# Fitting a minibinder to a response regulator receiver protein

The surface this binder covers is a patch of helices and neighboring loops, with a little strand between them, on a response regulator receiver protein from Nitritalea halalkaliphila. It mixes oily and aromatic side chains with polar and charged ones.

The target sequence: MLIIFKQILMMKLVLAGQNPYLKSIMNQYLAGIGYTVFCLDDASEGKLLVDRGEQIDLTLLLLDKEGFAKNFAQYLKEHYTANFGPIVGLKQESLAKREKEEAANFTDHLIDGFKTLSELSSHLPKALRTA

The starting minibinder, 86 residues long: MTEEEKIKEEFFDILFKFLEKNEELAENGQVDELKKLIREEIKKAKNPKLKSLFEKLLEIAENSDKKESFKRSGEEVVKFMKRVTQ

This is the structural model for those sequences.
């Protein structure tokens, strides 16, 4: 890859999750492979992106047990109907059927059970096509 | 992909799996259990460069104040990862 002018191909992601370590690792990985990543600690911070006219291609939620990801997604949908692209839930471990059904209530796509971050990233373009 | 890039990806993969599986430990500031898990990875590591990355992470975790341990450790992990990518 000689030179890629990323302003044409650069995808903009929102990344959110309760666990700051997981968020930091995911941010570092995704930025390192060419994504523009906006890490949000609070869904209300999305207003800044909307006000700037940022076009978000995907919103990635690191799934948790405490309901943070669910509340984050609900807030975005309630306040910013179409500004944040498809919502993709992420969990490295495979989720049980009931957990997948619960996640489906607040996500547009679910990526679980990935063995590597490279495997995860290979699914991201597919999520865009099906949204 | 270079040897160095492959080692960094393996480090990220292992670390992500650890922290996700042990999320309650990280969220509750249980630094001692996190250190124990890192030590286990150091013992399992076959690649000296990968082992060195985990050894440095352990050092960072050992130097953190318990009250601030995971926030400070996260910031130092990000700094360390940037150094590794350079």
């Amino acid at each position: 890859m000689l030179i890629i002018f990323k302003q044409i191909l650069m995808m903009k992601l929102v990344l959110a999750g309760q666990n700051p370590y997981l968020k930091s690792i995911m941010n570092q990985y995704l930025a390192g492979i060419g994504y523009t990543v906006f890490c949000l600690d609070d869904a209300s911070e999305g207003k800044l992106l909307v006000d700037r006219g940022e076009q978000i291609d995907l919103t990635l939620l690191l799934l948790d047990k405490e309901g943070f990801a669910k509340n984050f997604a609900q807030y975005l949908k309630e306040h910013y109907t179409a500004n944040f692209g498809p919502i993709v839930g992420l969990k490295q471990e495979s989720l049980a059927k009931r957990e997948k059904e619960e996640a489906a209530n607040f996500t547009d796509h679910l990526i679980d059970g990935f063995k590597t971050l490279s495997e995860l990233s290979s699914h991201l373009p597919k999520a865009l096509r099906t949204a | 992909m270079t040897e160095e890039e492959k080692i960094k990806e393996e480090f990220f993969d292992i670390l992500f799996k650890f922290l996700e599986k042990n999320e309650e430990l990280a969220e509750n500031g249980q630094v001692d259990e996190l250190k124990k898990l890192i030590r286990e990875e150091i013992k399992k590591a076959k690649n000296p460069k990968l082992k060195s990355l985990f050894e440095k992470l352990l050092e960072i975790a050992e130097n953190s104040d318990k009250k601030e341990s995971f926030k400070r450790s996260g910031e130092e992990v990000v700094k360390f990862m940037k150094r590794v990518t350079q």

The binder meets the target with its first and fourth helices. Each round makes one replacement in the parent sequence, meaning the best design so far, and compares the two. Every structure and outcome here is a computational prediction, with no laboratory measurement behind it.

## Along the target's Tyr21 helix and its rim

The first round makes Val78→Leu in the binder's fourth helix. Versus the parent sequence, this variant is predicted to be the weaker binder. Val78 rests against the target's Ser24, while the leucine version cannot be placed on the target with confidence. Leucine is just as oily but reaches farther, so the trouble may be a lack of room.

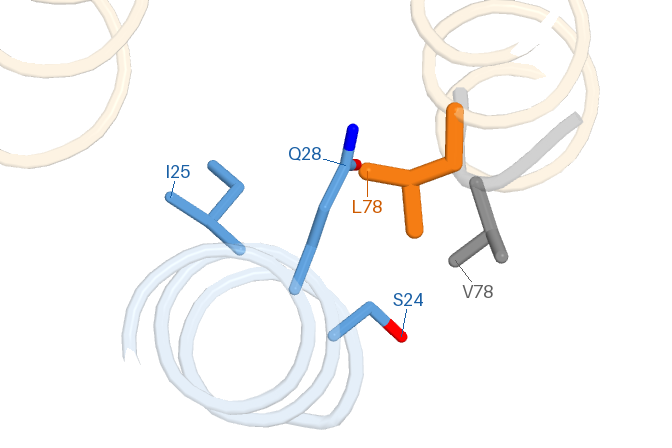
Val78→Leu near the target's Ser24, Ile25 and Gln28, with the old side chain in gray, the new one in orange and target residues in blue. These views use one predicted model apiece and draw its polar contacts as dashes; the discussion ignores those that don't recur across predictions.

Next comes Leu15→Gln in the first helix. After this replacement, the binder is expected to hold the target far more loosely than the parent sequence does. Leu15 makes a hydrophobic contact with the target's Ile25, and no reliable binding arrangement emerges with glutamine. A likely reason is that its amide needs hydrogen-bond partners, which an isoleucine side chain cannot supply.

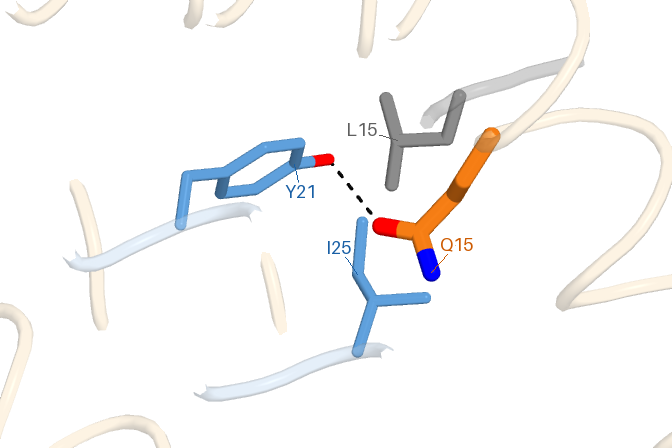
Leu15→Gln beside the target's Tyr21 and Ile25.

The binder with Glu24→Thr, farther along the first helix, should bind much less avidly than the parent sequence, according to the prediction. Glu24 forms a salt bridge, a pairing of opposite charges, with Lys65 in a target loop. Threonine is short and neutral and cannot make that pairing. This may explain the drop, though the variant's position is too uncertain to check.

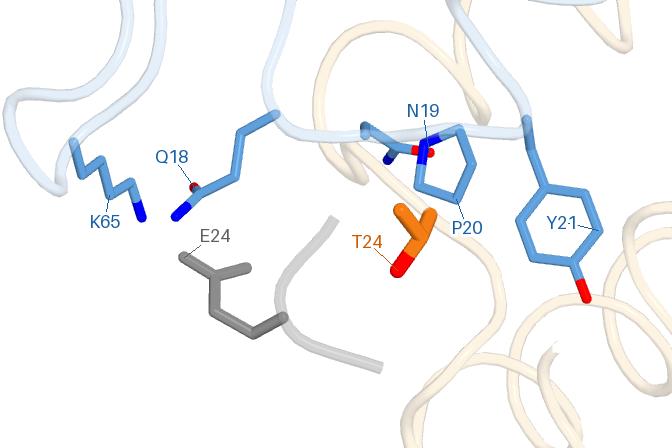
Glu24→Thr, with the variant laid onto the earlier design's pose, near the target's Gln18, Asn19, Tyr21 and Lys65.

Another first-helix round tries Ala26→Val. Judged against the parent sequence, its modelled hold on the target is far looser. The small methyl group of Ala26 lies against the target's Tyr21, and the valine variant finds no dependable fit. Valine's branched side chain may crowd the ring, and it is also less comfortable in a helix than alanine.

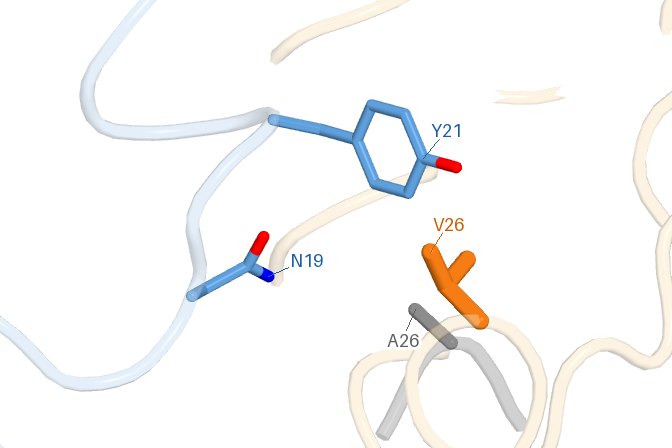
Ala26→Val next to the target's Asn19 and Tyr21.

## Where the first helix meets the target's backbone

In the prediction, the Glu20→Asp mutant looks like a step backward from the parent sequence. The binder's Glu20 lies along the target's Leu22, Lys91 and Gln92 and hydrogen-bonds to the backbone of Gln92 and Glu93. With aspartate, the complex is poorly defined. The charge is the same but the side chain is one carbon shorter, which suggests that reach matters here.

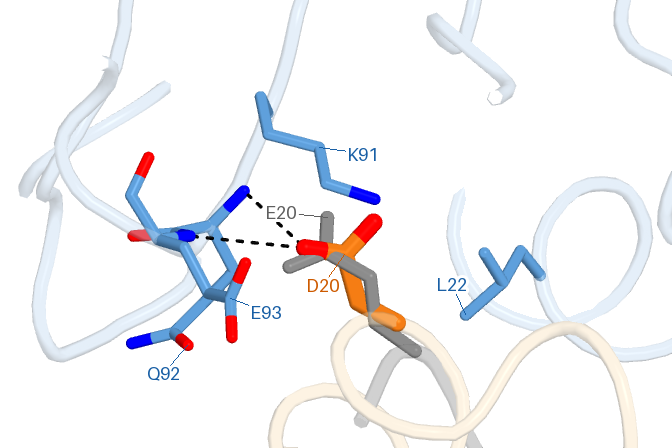
Glu20→Asp among the target's Leu22, Lys91, Gln92 and Glu93.

Asp13→Lys is computed to be strongly unfavorable for binding, relative to the parent sequence. The binder's Asp13 touches the target's Thr116 and hydrogen-bonds to the backbone of Leu117. A carboxylate can accept a hydrogen bond from a backbone NH, whereas lysine's positively charged tip cannot. That mismatch is a plausible cause, although the variant gives no trustworthy structure of the complex.

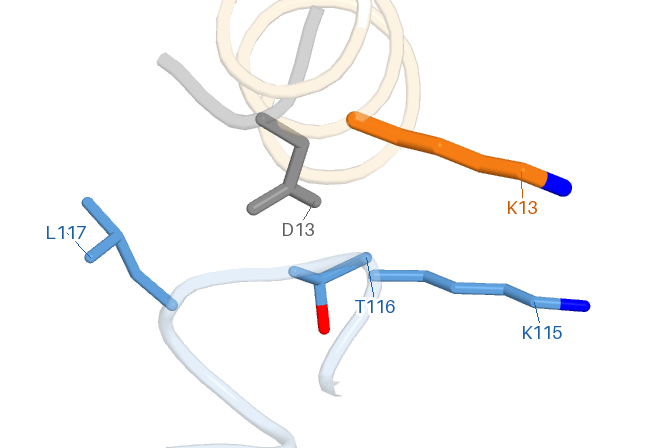
Asp13→Lys beside the target's Lys115, Thr116 and Leu117.

## The fourth helix, away from the contact face

The starting design is still the parent sequence when Ser69→Ala is tried. This variant is predicted to be the stronger binder by a wide margin. Neither serine nor alanine makes a consistent contact with the target, but new contacts appear elsewhere: the binder's Leu19 meets the target's Ile25, and its Glu75 and Val78 both settle against the target's Tyr21.

The benefit therefore seems indirect. Alanine favors helices more than serine does, and it may steady the fourth helix or adjust how it sits. Ala69 is carried forward in the new parent sequence.

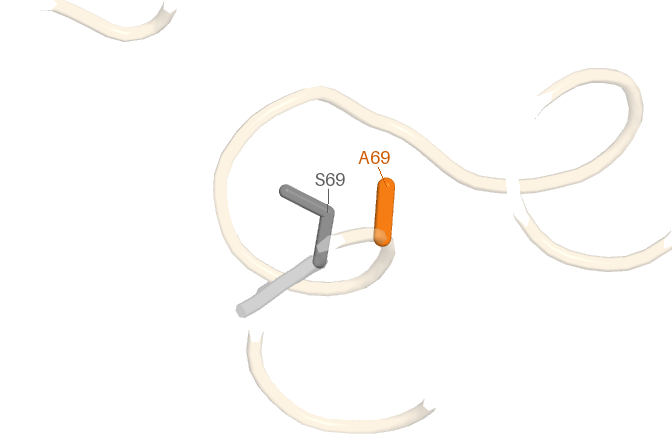
Ser69→Ala, with the old binder laid onto the new pose and no target residue close enough to be drawn.

## The hydrophobic patch around Ile25 and Leu117

After Phe16→Asp in the first helix, the binder is expected to grip the target far more loosely than the parent sequence does. The ring of Phe16 nestles among the target's Leu22, Ile25, Met26, Gln92, Phe114 and Leu117. With aspartate there is no convincing placement at all. Removing a large ring and offering a charge to this mostly oily pocket probably carries a double cost.

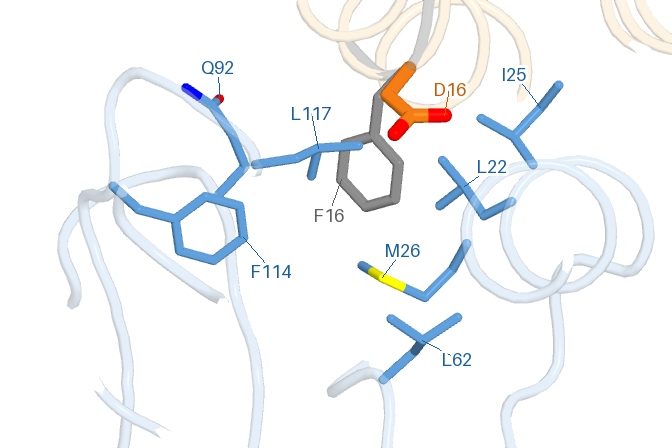
Phe16→Asp, with the variant laid onto the earlier design's pose, amid target residues including Leu22, Ile25, Met26, Phe114 and Leu117.

The binder with Phe16→Leu is predicted to bind much less avidly than the parent sequence. Of the ring's target partners, leucine keeps only Gln92. The binder's Phe12 also loses the target's Ile25 and Gln28, and Asp13 loses its backbone hydrogen bond to Leu117. On the fourth helix, Val78 gains the target's Ile25, while Lys82 hydrogen-bonds to Ser24 and leans on Gln28, but these gains do not compensate. Being hydrophobic is apparently not enough at position 16.

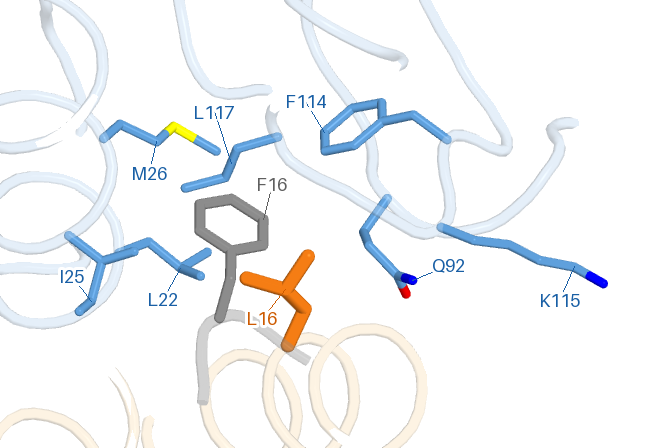
Phe16→Leu among target residues including Leu22, Ile25, Met26, Gln92, Phe114 and Leu117.

One helical turn away, the next round makes Phe12→Met. Judged against the parent sequence, this variant's computed hold is looser. The binder's Phe12 spans the target's Ile25, Gln28, Tyr29 and Leu117, whereas methionine retains only Tyr29 and Leu117. A slim, flexible chain seems to cover this surface less well than a broad ring.

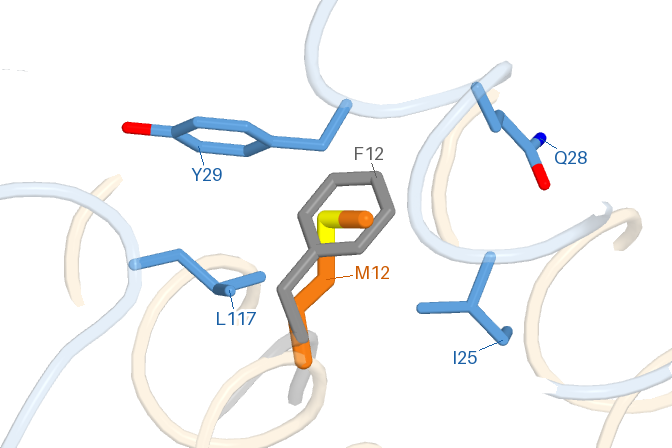
Phe12→Met against the target's Ile25, Gln28, Tyr29 and Leu117.

## The fourth helix beside the target's Tyr21

As modelled, the Lys71→Phe mutant looks like an improvement on the parent sequence. Both the old lysine and the new phenylalanine only graze the target's Tyr21. The contact gained lies farther along the helix, a hydrogen bond from the binder's Thr85 to the target's Gln28. A small shift of the helix could be responsible, but the local contacts do not explain the result. Phe71 joins Ala69 in the parent sequence.

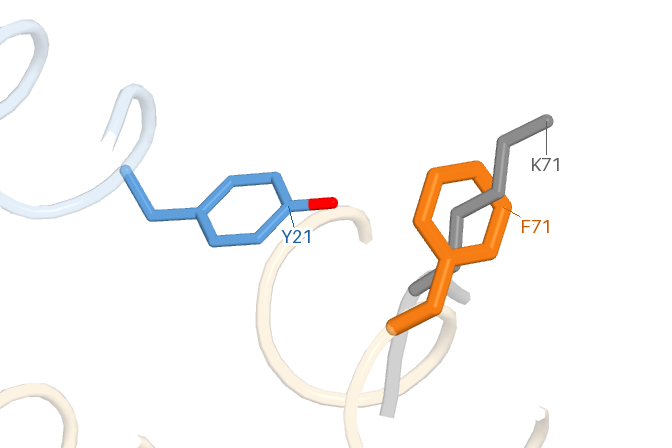
Lys71→Phe near the target's Tyr21.

Against this updated parent sequence, Glu75→Met is predicted to be unfavorable for binding. The binder's Glu75 rests on the target's Tyr21, and methionine does the same, so the contacts offer no explanation. Perhaps glutamate suits a partly exposed site, laying its carbon stem on the ring while keeping its charged end in water.

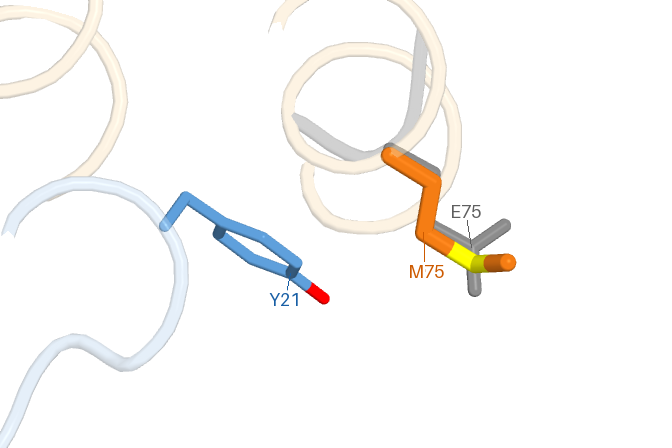
Glu75→Met beside the target's Tyr21.

## Across the center and edges of the interface

Phe16→Leu now returns, this time with Phe71 present. Versus the parent sequence, it is predicted to be by far the weaker binder. Leucine here reaches the target's Leu22, Met26, Gln92 and Leu117, but misses Ile25 and Phe114. The binder's Glu20 loses both its contact with the target's Lys91 and its backbone hydrogen bond to Glu93.

Elsewhere, the binder's Glu9 gains a hydrogen bond to the target's Tyr29, and its Glu24 comes near the similarly charged Glu93. The details differ from the earlier leucine round, but both suggest that underfilling the pocket disturbs neighboring contacts too.

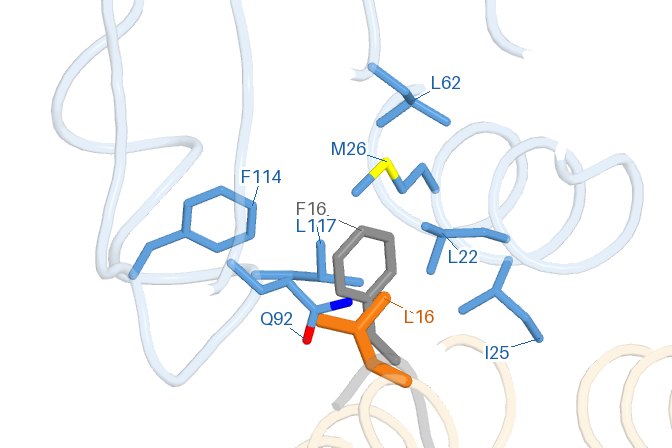
Phe16→Leu surrounded by the target's Leu22, Ile25, Met26, Leu62, Gln92, Phe114 and Leu117.

After Lys82→Leu in the fourth helix, the modelled binder holds on far more loosely than the parent sequence. Lys82 only brushes the target's Ser24 and Gln28, and leucine actually sits more fully against Gln28. The contacts thus do not account for the loss. One possibility is that a charged, water-friendly side chain suits this polar edge better than an oily one.

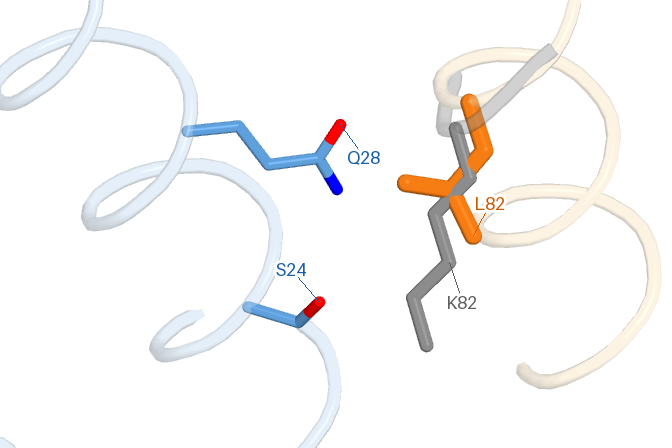
Lys82→Leu near the target's Ser24 and Gln28.

The binder with Leu19→Glu, in the first helix, is expected to bind far less avidly than the parent sequence. Leu19 fits against the target's Tyr21, Leu22 and Ile25, while the glutamate variant has no well-defined position on the target. Burying a carboxylate there would mean stripping away its water with no opposite charge to greet it, which is the likely penalty.

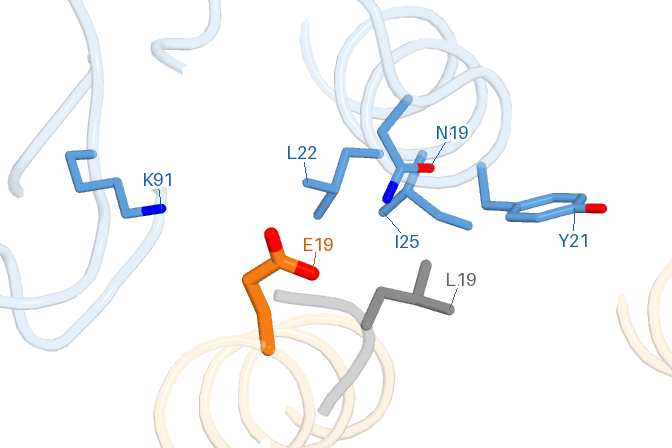
Leu19→Glu, with the variant laid onto the earlier design's pose, near the target's Asn19, Tyr21, Leu22, Ile25 and Lys91.

Judged against the parent sequence, the Phe12→Asn variant's predicted hold is much looser. The binder's Phe12 covers the target's Ile25, Gln28, Tyr29 and Leu117, and with asparagine the docking becomes unreliable. Methionine's smaller setback, on an earlier parent, fits the same reading: this site seems to want both breadth and hydrophobicity, and small, polar asparagine offers neither.

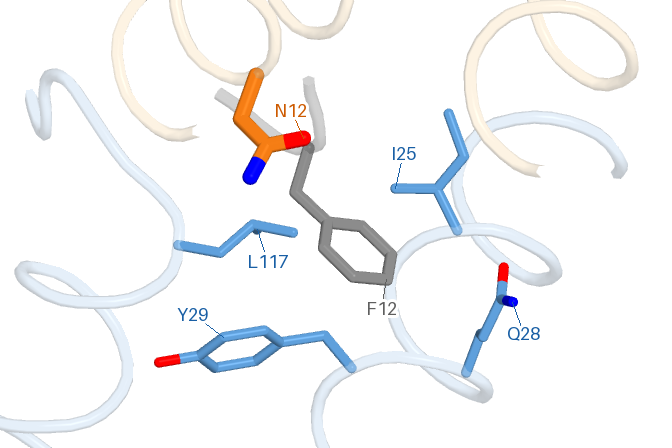
Phe12→Asn beside the target's Ile25, Gln28, Tyr29 and Leu117.

Glu20→Asp is tried again, now alongside Ala69 and Phe71, and the computed result looks like a step down from the parent sequence. Aspartate gives up glutamate's contacts with the target's Leu22, Lys91 and Gln92, along with the backbone hydrogen bonds to Gln92 and Glu93. It keeps only the closeness to Glu93's negative charge.

The binder's Glu24 also approaches that charge, while its Glu9 gains a hydrogen bond and close contact with the target's Tyr29. Both aspartate rounds are consistent with a side chain too short to reach the target's backbone.

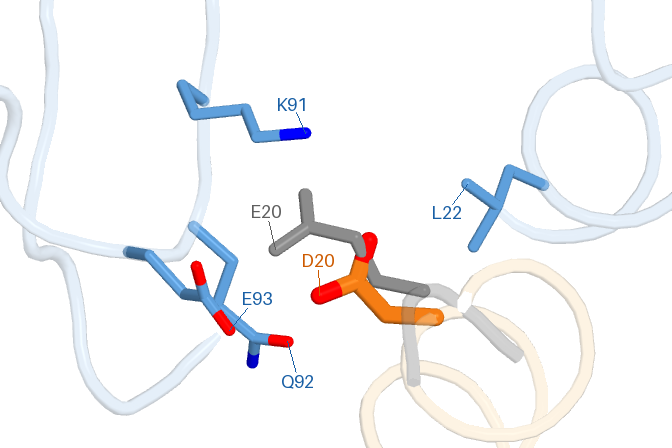
Glu20→Asp near the target's Leu22, Lys91, Gln92 and Glu93.

Lys82→Phe is predicted to be strongly unfavorable compared with the parent sequence. Where the binder's lysine skims the target's Ser24 and Gln28, the ring makes only glancing contact with Gln28. Elsewhere, the backbone of the binder's Leu19 hydrogen-bonds to the target's Asn19, and its Lys21 and Glu24 form salt bridges with the target's Glu93 and Lys91, respectively. These gains leave the decline unexplained, though leucine and phenylalanine together suggest that trading this lysine for a hydrophobic residue is costly.

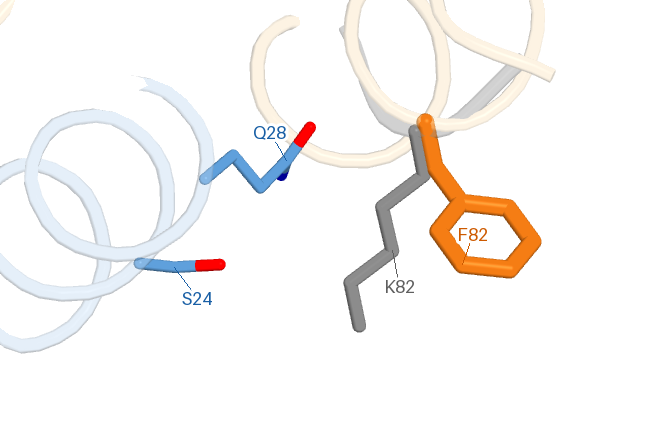
Lys82→Phe next to the target's Ser24 and Gln28.

## The whole interface

The best design overall carries Ser69→Ala and Lys71→Phe. It is predicted to bind far better than the starting design, and its interface is modelled with confidence.

Its sequence: MTEEEKIKEEFFDILFKFLEKNEELAENGQVDELKKLIREEIKKAKNPKLKSLFEKLLEIAENSDKKEAFFRSGEEVVKFMKRVTQ

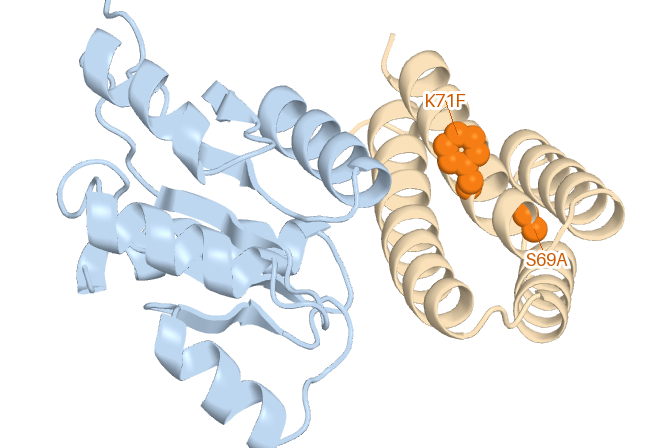
The whole final complex, with the target in pale blue, the binder in pale orange and the side chains that differ from the start as orange spheres.

The predictions favor a hydrophobic stripe on the binder's first helix. Phe16 fills the pocket lined by the target's Leu22, Ile25, Met26, Phe114 and Leu117, and Phe12 covers the adjoining surface toward Tyr29. Both positions do best with the aromatic ring, even against other oily side chains. Leucines at binder positions 15 and 19 complete the stripe, and every polar or charged replacement tried along it fares much worse.

Around that stripe, the predictions favor acidic side chains that can reach the target's backbone: Asp13 for Leu117, and the longer Glu20 for Gln92 and Glu93. They also prefer glutamate to threonine at binder position 24, and alanine to valine at 26.

On the fourth helix, the favored set is Ala69, Phe71, Glu75, Val78 and Lys82, with Met81 and Thr85 adding contacts to the target's Ile25 and Gln28. Both improvements arise at positions with little or no direct contact, so such supporting positions deserve attention. The changes to avoid, by these predictions, are shrinking the first helix's aromatic residues, putting polar groups in the oily center, shortening Glu20, reversing the charge of Asp13, adding bulk at 26 or 78, and making 75 or 82 hydrophobic.